Mutating a minibinder against a PilT protein domain protein

The target, a PilT protein domain protein from the Terrabacteria group: MVKTKLQAGEIEVVSSELILMETLVLPLRNSNSILINAYEQLLISSEMRLIPISQSILQQAANIRATTNIKTPDAIHVATALSDRCNQFITNDRGFRNITGLPVIILSEILVS

The starting binder, 76 residues long: MSASYYALFNATLFAYFLGGNMTFFVKPKEEEKEKEDYEEIYEELGDFIFRKYPKISEEEAERNFQKVLKAIEENQ

Computed backbone of the complex, before any changes:
């Protein structure tokens, strides 16, 4: 298990409740109950805070879509991060580059083995 | 390691190795943490994944997590 820690400050890991749907589609399609349960344990814990998709978030996501070419799920994630004043955006999806005004870490770009 | 860092490790593990379409965010923690209630659960989740998916290199997962931590630190 990883032993490294950042003693200068604690972090909070946050996402939209939309992540539940996005991650569970493939395991559900494949009837992979082990992976379904694993994602639910990862995502429904109080240490990873999932933000409900509120009317305010949807209105902000609409504004983002009106001024960019991004798709609705991505706009909801951007609106969610901005509404909670998050500092760092981490994703598998290259489409998030340059639309949030926040630093974006694209996992495939930094984790090439 | 605090529950928050285990959560980040597991999110990175799931996103990179298990093919999840995951988007998540990080921010400085502004409230008291509840680390002891969830640290064991998250640690056991990671160990369970390595047993169920033995083709995943635990050393590679650790290196990937260190890269994510470094990227977060450099952007702060």
């Amino acid at each position: 298990m990883v032993k490294t820690k950042l003693q200068a400050g604690e972090i909070e890991v946050v996402s939209s409740e939309l992540i539940l749907m996005e991650t569970l589609v493939l395991p559900l399609r494949n009837s992979n109950s082990i992976l379904i349960n694993a994602y639910e344990q990862l995502l429904i814990s109080s240490e990873m805070r999932l933000i409900p998709i509120s009317q305010s978030i949807l209105q902000q996501a609409a504004n983002i879509r009106a001024t960019t070419n991004i798709k609705t799920p991505d706009a909801i994630h951007v609106a969610t991060a901005l509404s909670d004043r998050c500092n760092q955006f981490i994703t598998n999806d290259r489409g998030f580059r340059n639309i949030t005004g926040l630093p974006v870490i694209i996992l495939s770009e930094i984790l090439v083995s | 390691m605090s529950a928050s860092y285990y959560a980040l490790f597991n999110a990175t593990l799931f996103a990179y190795f298990l093919g999840g379409n995951m988007t998540f965010f990080v921010k400085p923690k502004e409230e008291e943490k509840e680390k002891e209630d969830y640290e064991e659960i998250y640690e056991e989740l990671g160990d369970f994944i390595f047993r169920k998916y033995p083709k995943i290199s635990e050393e590679e997962a650790e290196r990937n997590f260190q890269k994510v931590l470094k990227a977060i630190e450099e952007n702060q």

At the site, a binder strand pairs with the target strands around Val14 and Ile90. The binder's first two helices meet the target helix bearing Ala38 and Leu42, while its third reaches target Ile105 and Leu111. Every structure and binding effect described here is computed, not measured.

Q: What happens with Phe14Asn, in the binder's first helix?

A: Predicted affinity falls. The ring lies against target Ala38, Tyr39 and Leu42, and with asparagine the binder cannot be placed reliably. A small polar group probably covers this greasy patch poorly.

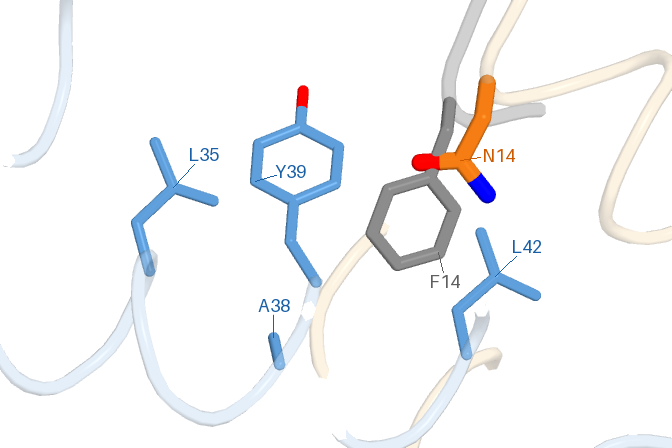
Phe14Asn, with the old side chain gray, the new one orange, and target Leu35, Ala38, Tyr39 and Leu42 blue. In every panel, a dashed line is a polar contact in that particular model; the text goes by what most predictions agree on, which may be fewer bonds.

Q: How does Asn75Ile fare in the third helix?

A: Predicted affinity holds about level. Isoleucine gives up a hydrogen bond to target Gln88, stays against Gln88 and Pro103, and adds Ile105, perhaps an even trade.

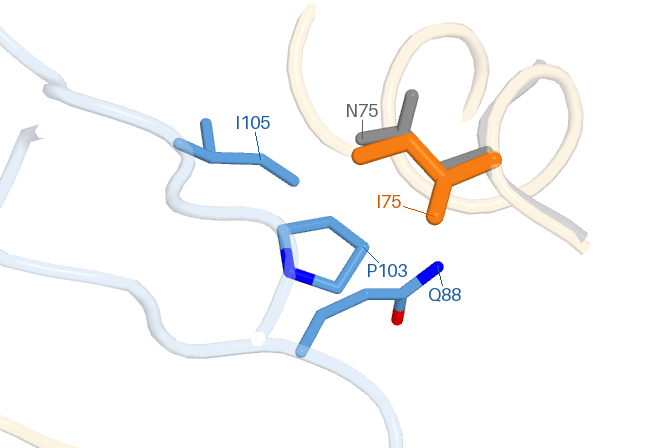
Asn75Ile beside target Gln88, Pro103 and Ile105.

Q: And Gln66Ala, in the same helix?

A: The calculation has no real preference. Glutamine touches and hydrogen-bonds to target Thr4, whereas alanine has no lasting partner, so that bond appears dispensable.

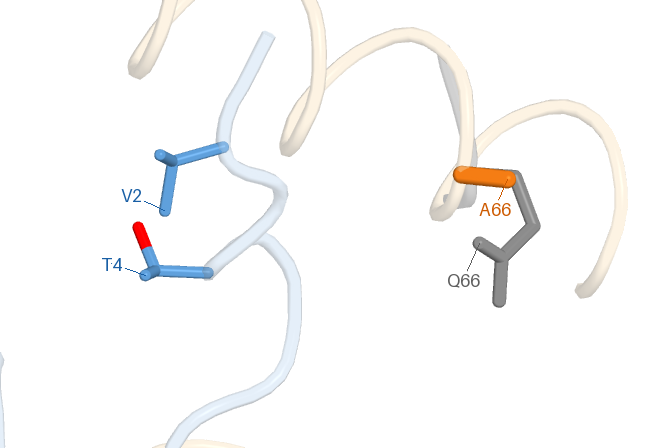
Gln66Ala with target Val2 and Thr4.

Q: What does Ala7Leu do in the first helix?

A: Predicted affinity rises sharply. Alanine only grazes target Val13 and Leu42, but leucine settles against Val13, Glu47 and Met48, probably filling a mostly hydrophobic space. Binder Thr12 and Tyr16 also gain contact with target Leu107. This mutant becomes the best design so far, and Leu7 is carried forward.

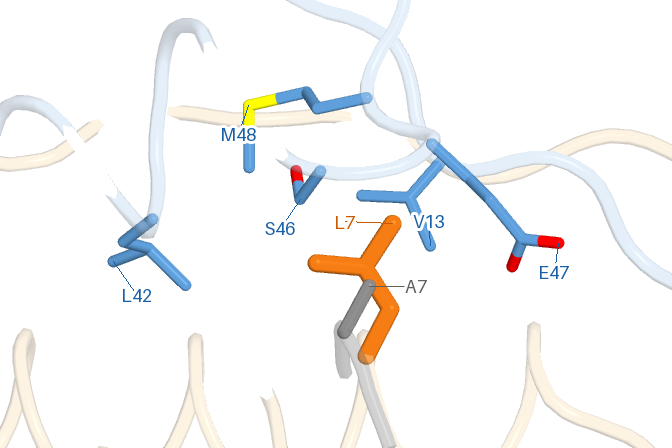
Ala7Leu among target Val13, Leu42, Glu47 and Met48.

Q: What follows from Phe48Ile, in the second helix?

A: The modelled interaction hardly changes. Isoleucine keeps target Ile34 and Ala38 but releases Leu35. Binder Tyr53 picks up that contact, which may compensate.

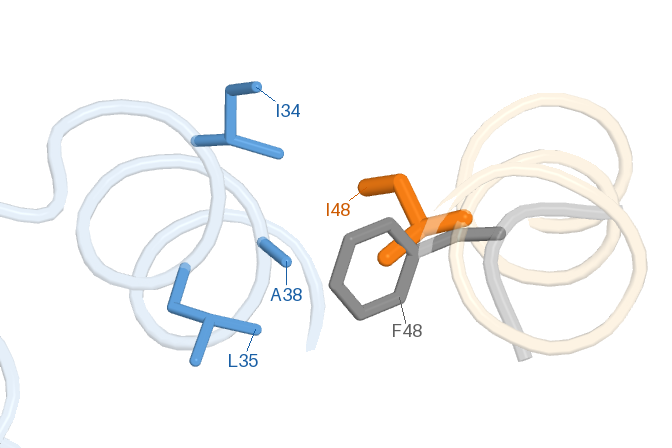
Phe48Ile beside target Ile34, Leu35 and Ala38.

Q: Staying in that helix, what about Leu45Phe?

A: It is strongly disfavored by the calculation. Both side chains meet target Ala38, Gln41 and Leu42, so those contacts do not explain it. The rigid ring may fit awkwardly and shift the binder, whose Leu18 loses target Tyr39.

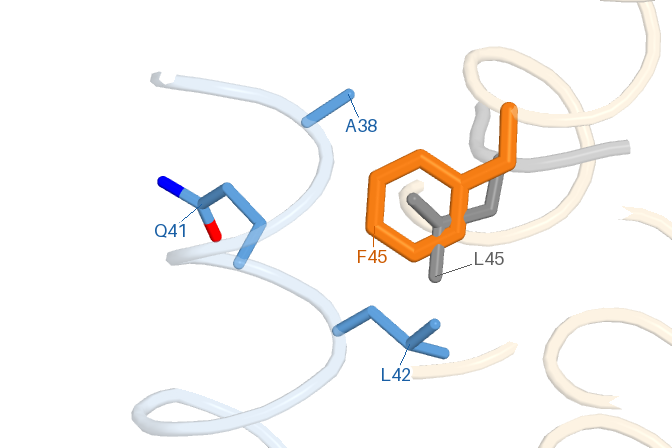
Leu45Phe with target Ala38, Gln41 and Leu42.

Q: And Leu45Lys, at the same position?

A: Predicted affinity falls steeply, and no dependable bound arrangement emerges. Lysine brings a charge to where leucine covers target Ala38 and Leu42, and burying it is probably costly.

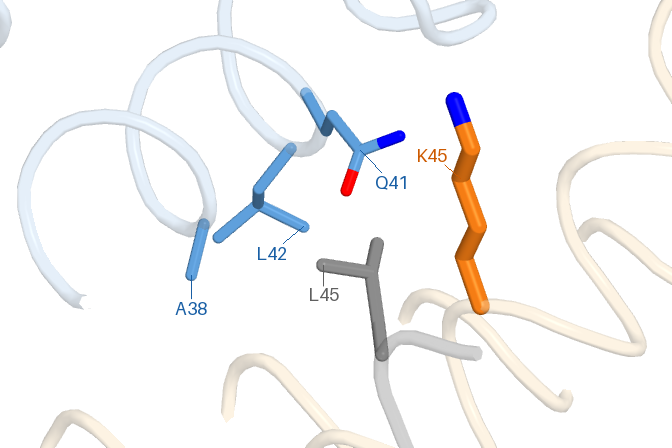
Leu45Lys laid onto the earlier design's pose, near target Ala38, Gln41 and Leu42.

Q: Back in the third helix, what does Asn75Gly do?

A: It is about equal by the score. The hydrogen bond to target Gln88 and the contact with Pro103 vanish, leaving glycine just brushing Gln88. Together with Asn75Ile, this suggests that the side chain matters little.

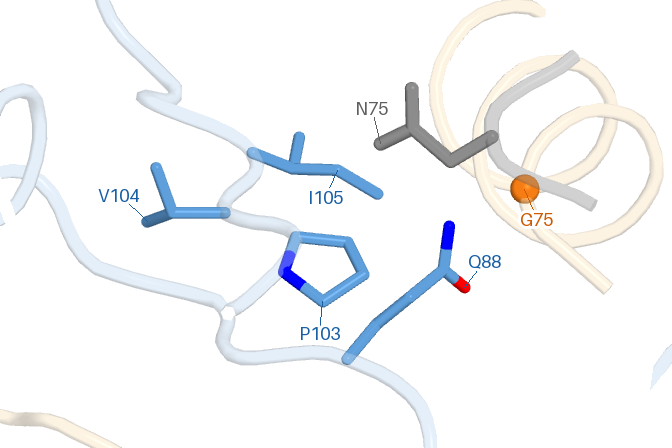
Asn75Gly near target Gln88, Pro103, Val104 and Ile105.

Q: How does Ile72Leu compare, a turn away?

A: Predicted affinity is essentially unchanged. Both isomers rest on target Gln88 and Ile105, and a new hydrogen bond from the binder backbone to Gln88 brings no evident advantage.

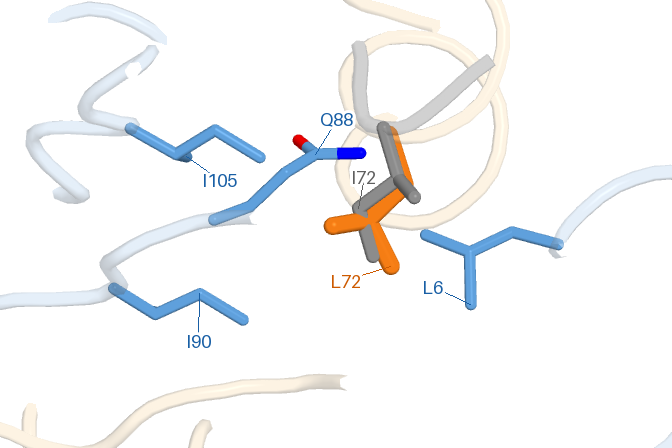
Ile72Leu among target Leu6, Gln88, Ile90 and Ile105.

Q: What comes of Leu7Phe, in the first helix?

A: The modelled interaction gets weaker. The ring keeps target Val13 and Met48 and exchanges Glu47 for Leu42 and Leu43. Meanwhile binder Leu8 loses target Ile11 and binder Thr12 loses target Leu107, suggesting that the extra bulk nudges the helix. Leu7 stays.

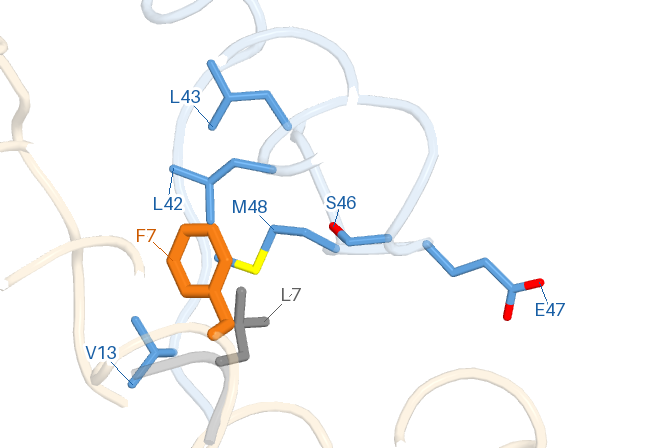
Leu7Phe among target Val13, Leu42, Leu43, Glu47 and Met48.

Q: Further along that helix, what about Thr12Ile?

A: The calculation rates it much the same. Threonine sits against target Leu107, while isoleucine only skims Leu107 and Leu111, so its added hydrophobic surface seems to go unused.

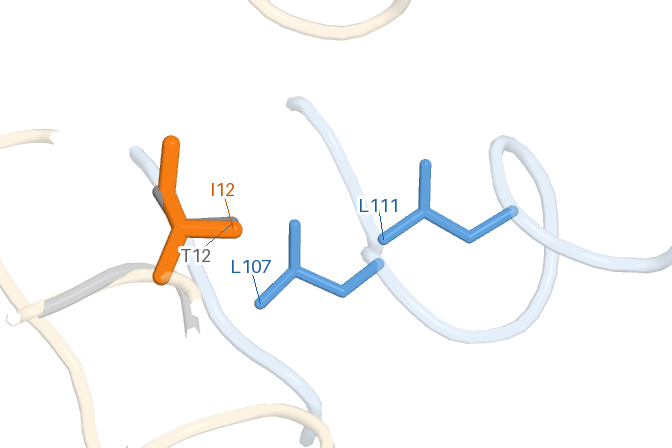
Thr12Ile near target Leu107 and Leu111.

Q: What does Tyr53Lys do in a binder loop?

A: It is inferior by the score. Neither residue holds a persistent contact with the target, so direct contacts offer no explanation. The effect may be indirect, since binder Leu18 and Val26 lose their packing against target Tyr39 and Gln88, respectively.

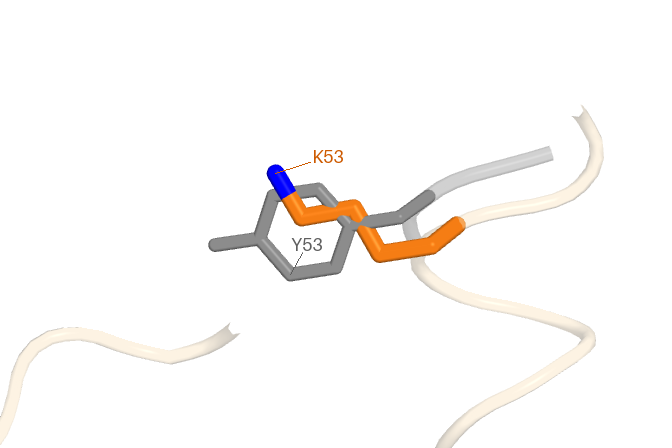
Tyr53Lys, with no target residue close enough to draw.

Q: How does Asn64Gln fare in the third helix?

A: It is favored by the calculation. Asparagine leans on target Leu111, whereas glutamine hydrogen-bonds to the backbone of target Val112, plausibly because an extra methylene extends the amide's reach. Binder Met22 also gains target Tyr39. Gln64 joins Leu7 in the best design so far.

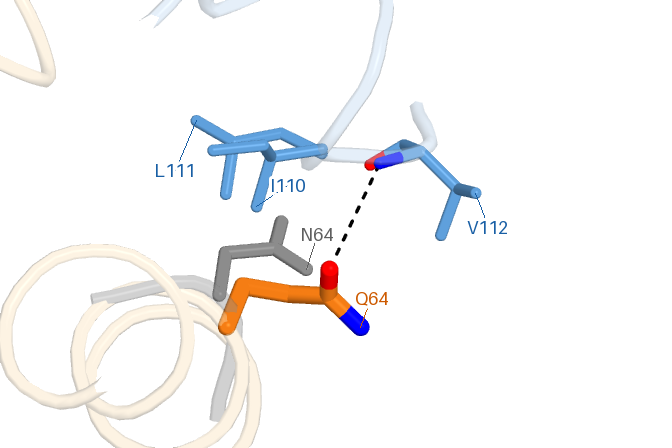
Asn64Gln beside target Ile110, Leu111 and Val112.

Q: What about Lys29Arg, in the loop after the binder's strand?

A: The modelled interaction gets stronger. Both residues pair backbones with target Glu10. Arginine gives up lysine's packing against target Ile11 and Glu12, but hydrogen-bonds to the backbones of Gly9 and Ile11 and forms a salt bridge with Glu47. Its broad guanidinium group probably serves several partners at once. Arg29 is kept too.

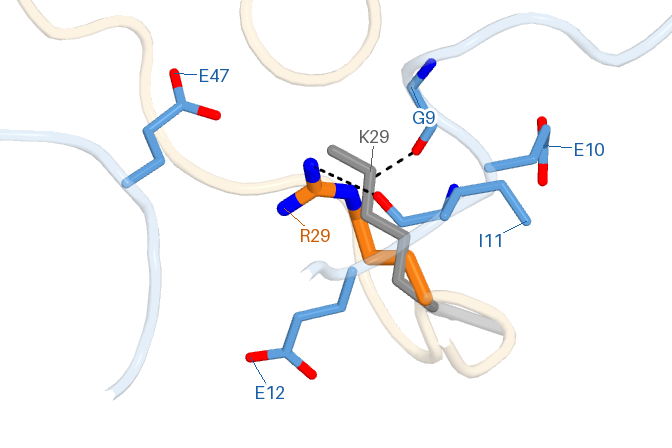
Lys29Arg among target Gly9, Glu10, Ile11, Glu12 and Glu47.

Q: What happens with Leu8Trp, in the first helix?

A: Predicted affinity falls a long way. Leucine touches target Val13, and tryptophan adds Ile11, Glu12 and Ile90. However, binder Ser4 loses its hydrogen bond to target Ile11, and binder Met22 loses target Leu42. The large indole may gain its contacts by crowding the interface.

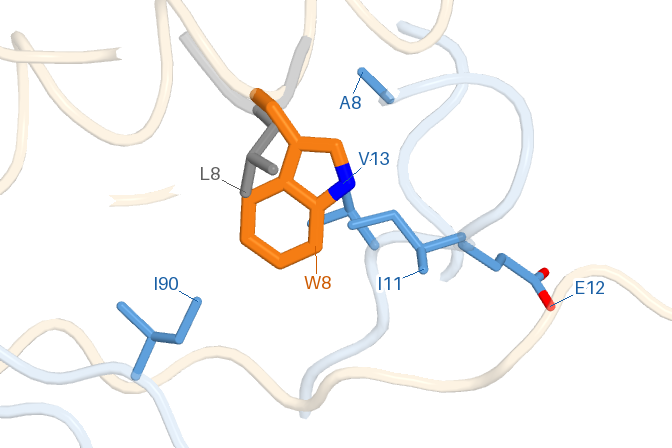
Leu8Trp among target Ile11, Glu12, Val13 and Ile90.

Q: And Met22Arg, in the loop before the strand?

A: This mutant is disfavored by the calculation. Methionine nestles among target Ile19, Thr23, Tyr39 and Leu42. Arginine retains only Thr23 and the backbone's hydrogen bond to target Thr91, probably because its charge suits this hydrophobic pocket poorly.

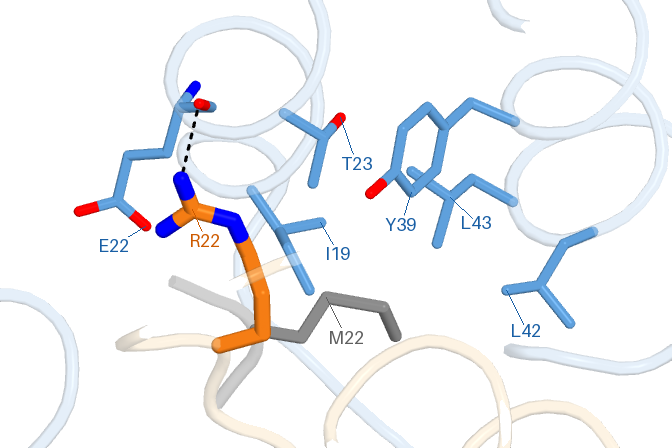
Met22Arg among target Ile19, Thr23, Tyr39 and Leu42.

Q: What does Ala71Glu do in the third helix?

A: Predicted affinity scarcely moves. Both residues contact target Ile105, and glutamate may leave its charged tip in water.

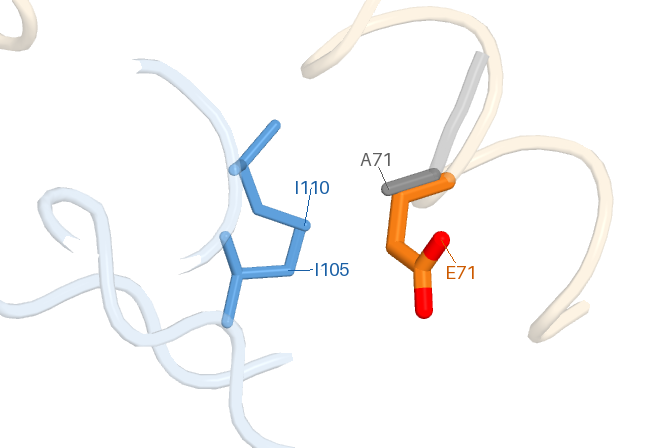
Ala71Glu near target Ile105 and Ile110.

Q: How does Gln66Trp compare, in the same helix?

A: It is roughly tied by the score. In the best design so far, Gln66 has no stable target partner, and tryptophan merely grazes target Gln7. As with alanine, the position seems peripheral.

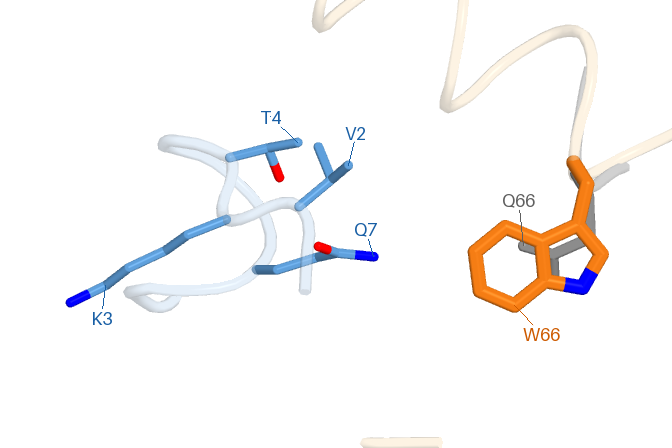
Gln66Trp near target Val2, Lys3, Thr4 and Gln7.

The best design overall carries Ala7Leu, Asn64Gln and Lys29Arg. Its predicted affinity is far above that of the start, and its interface is modelled with confidence.

Its sequence is: MSASYYLLFNATLFAYFLGGNMTFFVKPREEEKEKEDYEEIYEELGDFIFRKYPKISEEEAERQFQKVLKAIEENQ

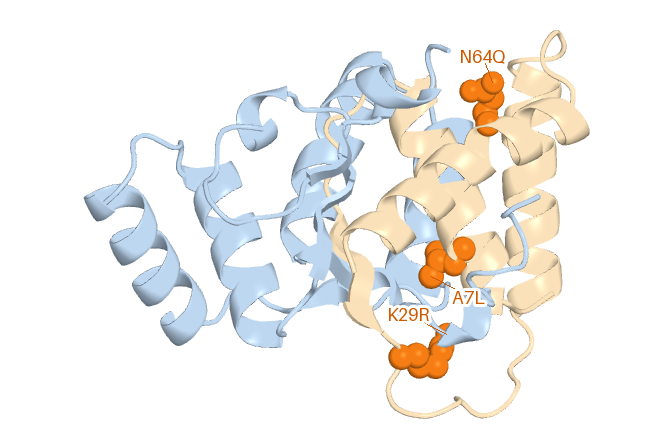
The final complex, with the target pale blue, the binder pale orange and the mutated side chains as orange spheres.

What, then, does this target want? The favored models keep a binder strand, Phe24 to Lys27, paired with the target's backbone. Binder Phe25 lies against target Val14, His77 and Phe89, and binder Lys27 forms a salt bridge with target Asp84, although no mutation tests this strand.

Around it, the predictions favor hydrophobic side chains of fitting size: binder Leu7 and Leu8 against target Val13, and binder Phe14, Met22 and Leu45 around target Leu42. Among polar residues, they favor arginine at binder position 29, near target Glu47, and glutamine at 64, though its hydrogen bond to target Val112 does not persist in the final model. Binder positions 12, 48, 66, 71, 72 and 75 tolerate the mutations tried, without predicted gain.

The predictions argue against a small polar residue at binder position 14, positive charge at 22 or 45, and bulky rings at 7, 8 or 45, even where a ring touches more of the target. They also prefer tyrosine to lysine at 53, for reasons the contacts leave open.